# A nanobody against a helical DUF4296 surface

How can a binder cover greasy side chains that lie among charged and polar ones? That is the problem posed by this DUF4296 domain-containing protein from Pontibacter, whose helices mix valine, leucine and aromatic rings with glutamate, glutamine and arginine. Structures and outcomes here are all computed, not measured: the binding verdicts come from assessing predicted interfaces.

Target sequence: MVPQEKMVRILADVHTAEAIIETSVIYPDTSLMVFNREQEEILKKHGVSKEDFRTSYRYYLDNLREMDKLYEIIVDTLSVRESKAQAAGSSEQQ

Starting nanobody: QVQLVESGGGLVQPGRSLRLSCAASGYISPLYEMAWYRQAPGKQRELVASIYPFDTTKYADSVKGRFTISRDNGKNTVYLQMNSLKPEDTAVYYCNVREKDYWGQGTQVTVSS

Numbering is sequential along each chain, with no antibody scheme. Every edit is to the binder, and each trial is compared with the parent sequence, the best design so far.

## The middle of CDR2

Trial 1. What does adding a hydroxyl with p.Phe54Tyr do?

Prediction: The modelled interaction is essentially unchanged, so the parent sequence stays. Phe54 rests on target Gln39 and Phe53, whereas tyrosine hydrogen-bonds to Gln39 and lies against Arg54 and Tyr57. The new contacts may merely offset those lost.

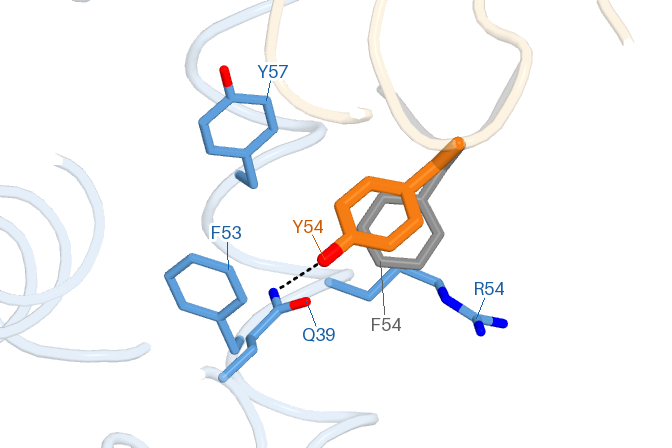
p.Phe54Tyr near target Gln39 and Tyr57, with the old binder overlaid on the new pose (old side chain gray, new orange, target blue). Each close-up shows one of several predicted models, with close polar atoms joined by dashes; only those that persist from model to model count as bonds in the text.

Trial 2. How does a smaller ring, p.Phe54His, fare?

Prediction: It is predicted to bind worse and is dropped. No reliable pose emerges, but polar histidine plausibly makes a poorer partner for target Phe53.

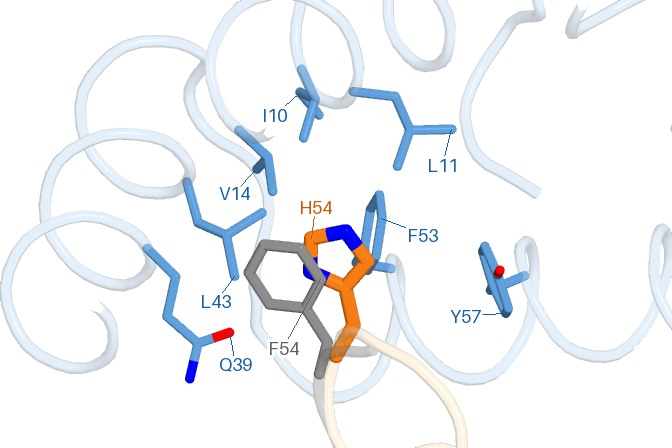
p.Phe54His overlaid on the parent pose, near target Gln39 and Phe53.

Trial 3. What follows from adding a charge with p.Thr56Arg?

Prediction: The calculation shows no real preference, and threonine stays. Threonine touches target Arg58 and Leu61. Arginine keeps Leu61 and forms a salt bridge with Asp62, but repulsion from nearby Arg58 may cancel the gain.

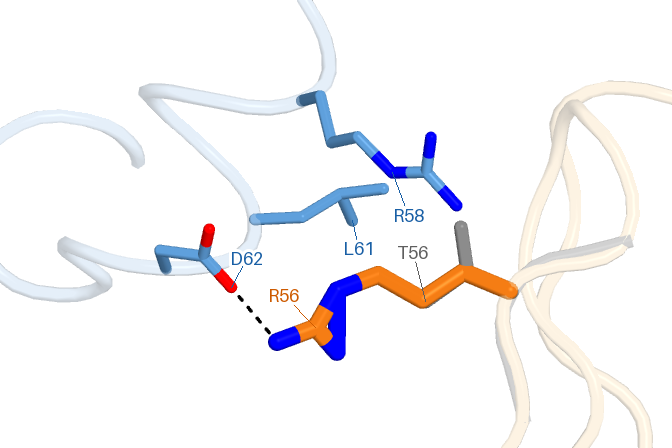
p.Thr56Arg near target Arg58 and Asp62, with the old binder overlaid on the new pose.

Trial 4. What about an amide, p.Phe54Asn?

Prediction: The modelled interaction gets weaker, and the edit is discarded. The pose is too uncertain to interpret, though asparagine lacks the nonpolar surface that met target Phe53.

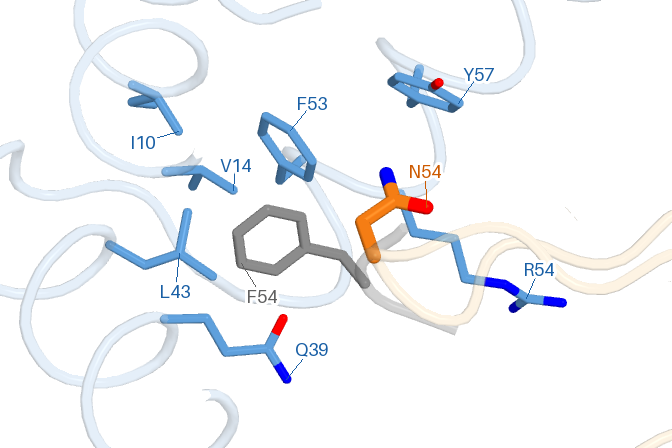
p.Phe54Asn overlaid on the parent pose, near target Gln39 and Phe53.

## CDR1 and the flanks of CDR2

Trial 5. What does p.Leu31Phe do in CDR1?

Prediction: It is predicted to bind better and becomes the parent sequence. Leucine touches target Val14, His15, Glu18 and Phe35; phenylalanine keeps only the first two. Meanwhile, binder Phe54 gains target Ile10 and a backbone hydrogen bond to Gln39, and framework Asn73 bonds to target Asn36. The ring may help by reseating the binder.

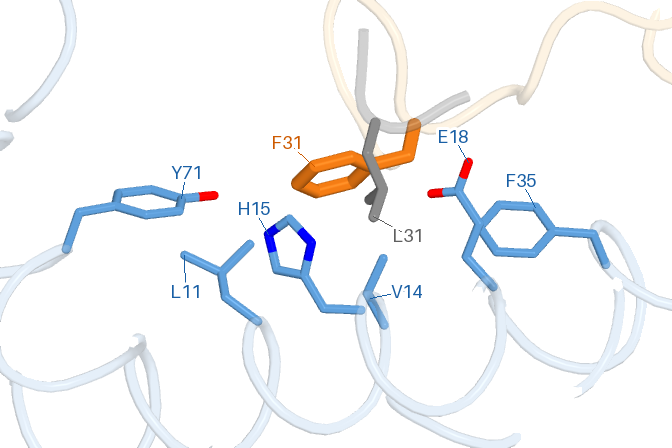
p.Leu31Phe near target Val14, His15 and Phe35.

Trial 6. How does p.Thr56Val, a methyl for a hydroxyl, compare?

Prediction: Modelled binding holds level, so the edit is not kept. Valine retains threonine's contacts with target Arg54, Tyr57 and Arg58 and adds Leu61, while binder Phe54 loses its recent gains. The hydroxyl appears dispensable.

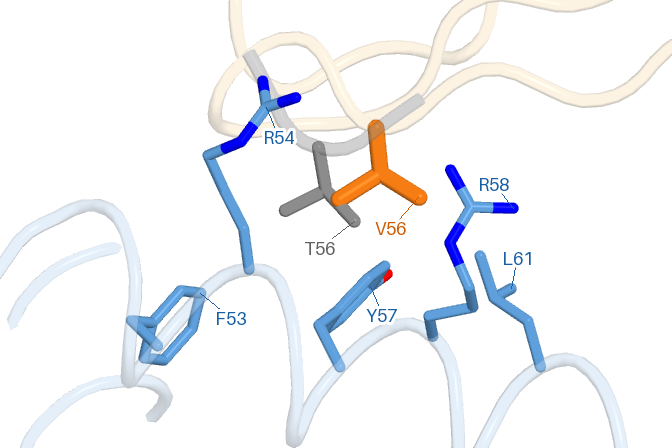
p.Thr56Val near target Tyr57, Arg58 and Leu61.

Trial 7. What happens with p.Pro53Gly + p.Asp55Lys?

Prediction: The pair is strongly disfavored by the calculation and set aside, with no trustworthy pose. Proline sat against target Tyr57, and aspartate grazed Arg54. Glycine could loosen the loop and lysine could repel Arg54, but the effects cannot be separated.

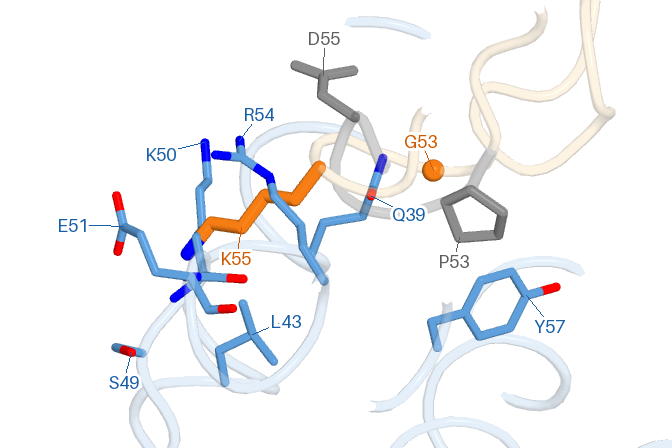
p.Pro53Gly + p.Asp55Lys overlaid on the parent pose, near target Arg54 and Tyr57.

## CDR2 against the helices

Trial 8. What does p.Phe54Tyr do with Phe31 present?

Prediction: The modelled interaction gets stronger, and the edit is carried forward. Tyrosine keeps phenylalanine's contacts with target Val14, Gln39, Leu43 and Phe53, trades Ile10 for Lys50, and hydrogen-bonds to the Gln39 backbone. The contrast with trial 1 suggests that a hydroxyl's value depends on how the ring is seated.

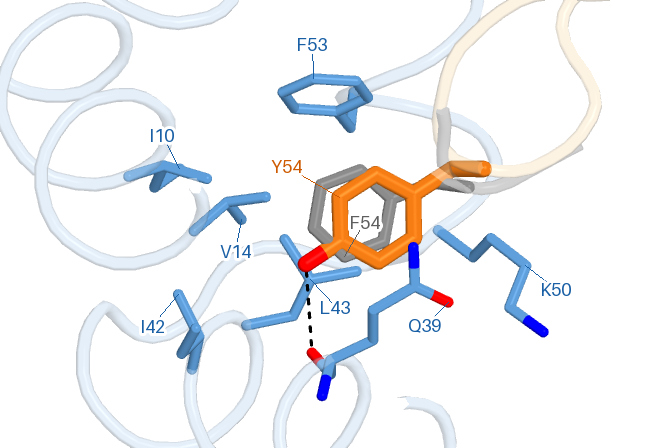
p.Phe54Tyr near target Gln39, Leu43 and Phe53.

Trial 9. How do two branched side chains, p.Pro53Ile + p.Thr56Val, fare?

Prediction: This design is predicted to bind better and is the new parent sequence. The pose shifts: isoleucine reaches target Val14 and Phe35 where proline touched Tyr57, and position 56 exchanges target Arg58 for Phe53. Binder Phe31 adds target Ala17 and Ile21. Broader nonpolar coverage probably helps. Valine alone was neutral, but in an earlier parent sequence, so the credit stays with the pair.

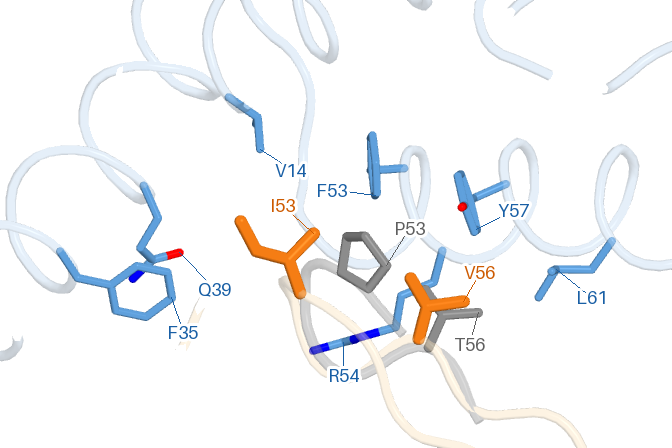
p.Pro53Ile + p.Thr56Val near target Val14, Phe35 and Tyr57.

Trial 10. What does removing the hydroxyl with p.Tyr54Phe do?

Prediction: The calculation disfavors it, so tyrosine stays. The ring still meets target Gln39, Leu43 and Phe53, but swaps Lys50 for Val14 and loses the hydrogen bond to the Gln39 backbone. As the pose also moves, that bond may help position the loop.

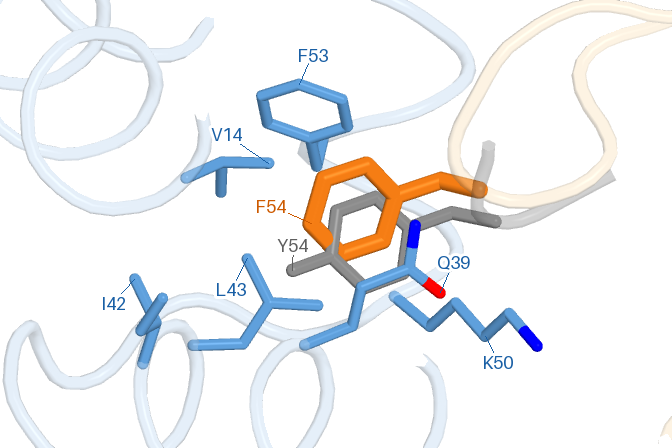
p.Tyr54Phe near target Gln39, Leu43 and Lys50.

## Both loops of the binding face

Trial 11. What comes of p.Tyr27Val + p.Tyr54Val?

Prediction: The modelled interaction gets weaker, and neither edit is kept. In CDR1, position 27 retains target Pro28 but loses Ser31. Val54 forms backbone hydrogen bonds and still reaches target Leu43, Lys50 and Phe53, but no longer packs against Gln39. Either lost ring could be responsible.

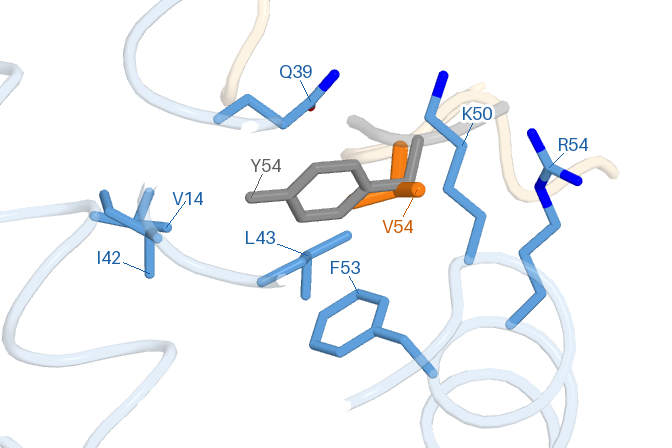
p.Tyr54Val near target Gln39, Leu43 and Phe53.

Trial 12. How does p.Tyr52Arg + p.Tyr54Phe compare?

Prediction: It is predicted to bind far worse and is dropped. Arg52 touches target Leu61 instead of Tyr57, and Phe54 again lacks the bond to the Gln39 backbone. The drop exceeds that of trial 10, suggesting an added cost from placing a charge beside these largely nonpolar residues.

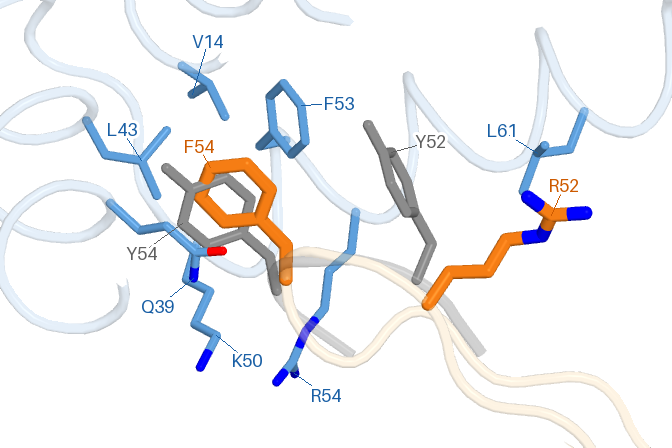
p.Tyr52Arg + p.Tyr54Phe near target Gln39, Phe53 and Leu61.

Trial 13. What does an acid, p.Tyr54Glu, do?

Prediction: The modelled interaction gets much weaker, leaving the parent sequence in place. No dependable pose is found. Although tyrosine touches target Lys50, it also lies against Leu43 and Phe53, where burying a carboxylate would probably be costly.

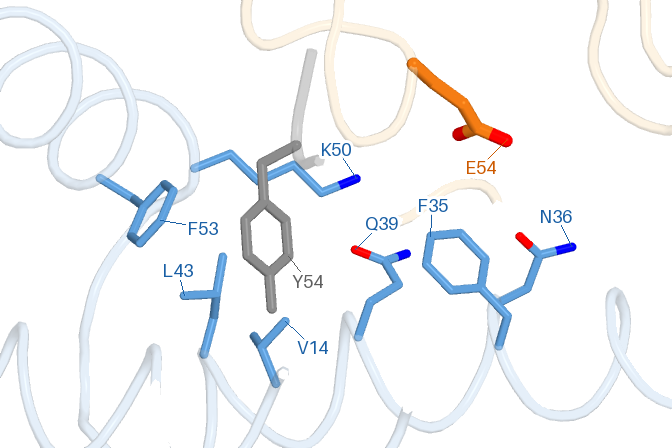
p.Tyr54Glu overlaid on the parent pose, near target Leu43, Lys50 and Phe53.

Trial 14. What about p.Phe31His + p.Tyr54Ile?

Prediction: The pair is disfavored by the calculation and not kept. Histidine holds target Val14 and Glu18 and adds His15, but gives up Ala17, Ile21 and Phe35. Isoleucine keeps tyrosine's packing partners without its bond to the Gln39 backbone. Either loss might matter.

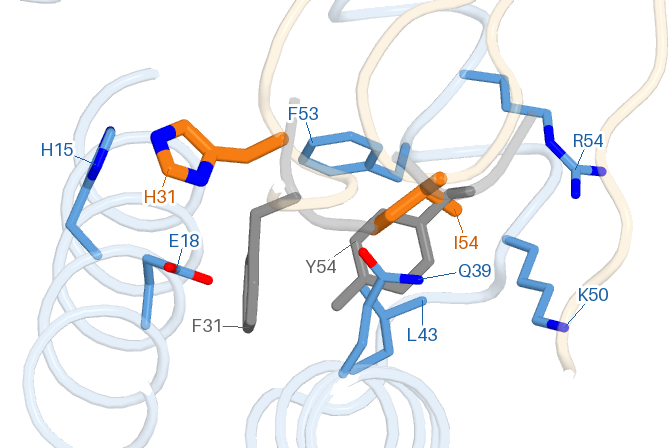
p.Phe31His + p.Tyr54Ile near target His15, Glu18 and Gln39.

Trial 15. What results from p.Pro30Val + p.Tyr52Phe?

Prediction: The calculation favors the pair, which enters the parent sequence. Position 30 keeps target Phe35, releases Leu32 and gains a backbone hydrogen bond to Glu18, plausibly through the NH that proline lacks. In the shifted pose, binder Tyr27 and Ser29 also bond to Glu18, while Phe52 adds target Leu61 to Tyr57. Neither edit is tested alone.

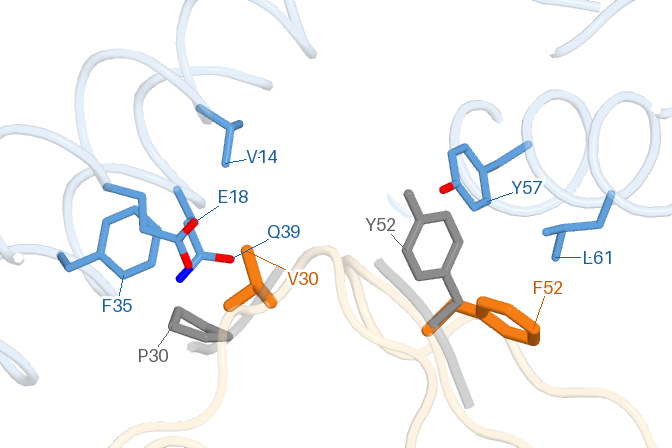
p.Pro30Val + p.Tyr52Phe near target Glu18, Tyr57 and Leu61, with the old binder overlaid on the new pose.

Trial 16. How does p.Phe52Met + p.Tyr54Ile fare?

Prediction: Predicted binding is far worse, so both rings stay. Methionine keeps target Tyr57 and Leu61, but isoleucine loses Val14 and Gln39, including the hydrogen bond. Binder Lys58 also loses its salt bridge to target Asp62. Nonpolar character alone seems insufficient for this pair of positions.

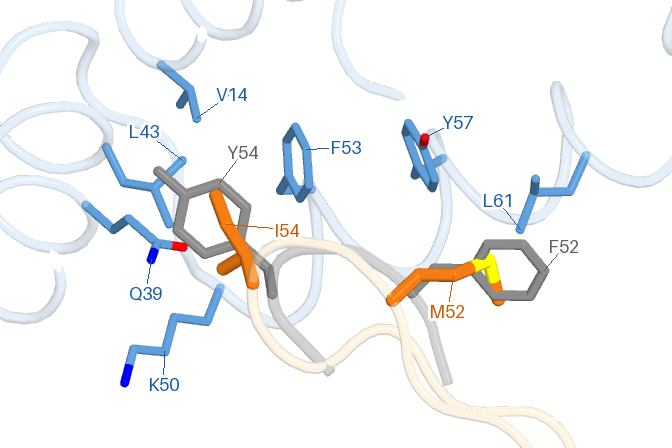
p.Phe52Met + p.Tyr54Ile near target Gln39, Tyr57 and Leu61.

Trial 17. What does p.Phe31Leu + p.Tyr54Phe do here?

Prediction: The modelled interaction gets weaker, and the pair is discarded. Leucine keeps target Val14 and His15 but loses Glu18. Phe54 gains Ile10 yet forfeits the bond to the Gln39 backbone. This agrees with trials 5 and 10, without showing each edit's share.

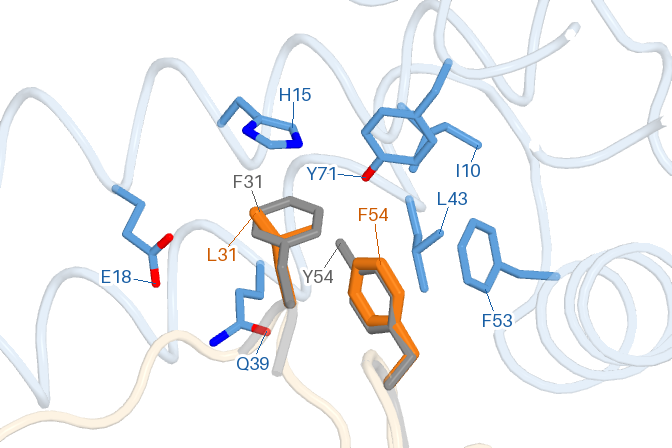
p.Phe31Leu + p.Tyr54Phe near target His15, Glu18 and Gln39.

## The edge of CDR2

Trial 18. How does p.Lys58Arg compare?

Prediction: The calculation rates the two about equally, and lysine stays. Both form a salt bridge with target Asp62, suggesting that either positive group serves.

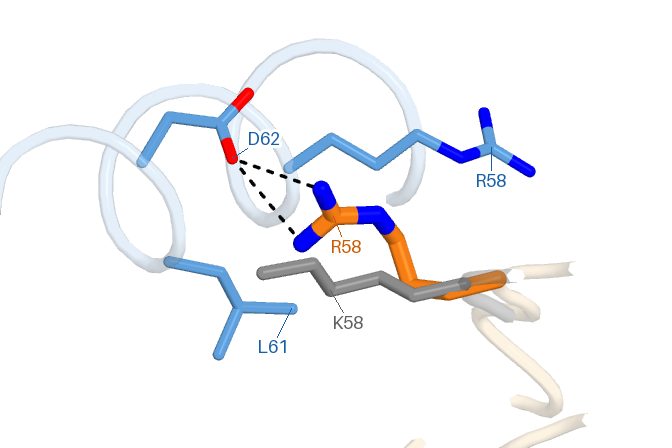
p.Lys58Arg near target Arg58, Leu61 and Asp62.

## The resulting complex

The best design comes from trial 15 and carries p.Pro30Val + p.Leu31Phe + p.Tyr52Phe + p.Pro53Ile + p.Phe54Tyr + p.Thr56Val. It is predicted to bind far better than the starting nanobody, with a confidently modelled interface.

Final nanobody: QVQLVESGGGLVQPGRSLRLSCAASGYISVFYEMAWYRQAPGKQRELVASIFIYDVTKYADSVKGRFTISRDNGKNTVYLQMNSLKPEDTAVYYCNVREKDYWGQGTQVTVSS

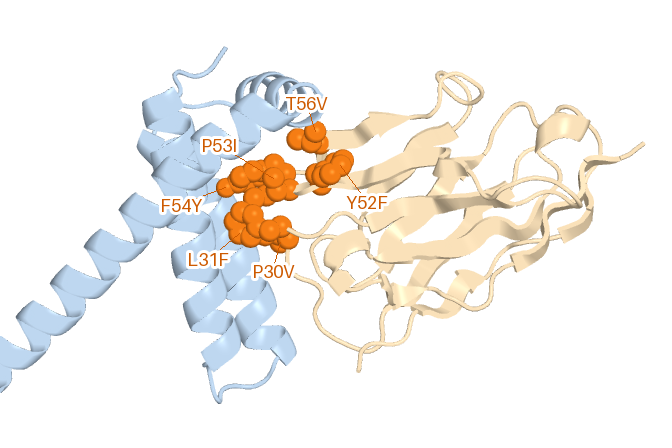
The whole final complex, with the target pale blue, the binder pale orange and the changed side chains as orange spheres.

## What this target wants

The predictions favor a nonpolar centre secured by hydrogen bonds. At binder position 54 they favor tyrosine, once Phe31 is present: its ring covers target Val14, Leu43 and Phe53 while its hydroxyl reaches the Gln39 backbone. Binder Phe31 lies against target Val14 and His15. Binder Phe52, Ile53 and Val56 surround target Tyr57, though each is favored only as part of a pair.

At the rim, the favored design offers hydrogen bonds to target Glu18 from Tyr27, Ser29 and the Val30 backbone, and lysine or arginine at position 58 to meet target Asp62.

The predictions argue against histidine, asparagine or glutamate at binder position 54, and probably arginine at 52. They also disfavor combining glycine at 53 with lysine at 55, and every tested pair that replaces Tyr54 with an aliphatic residue.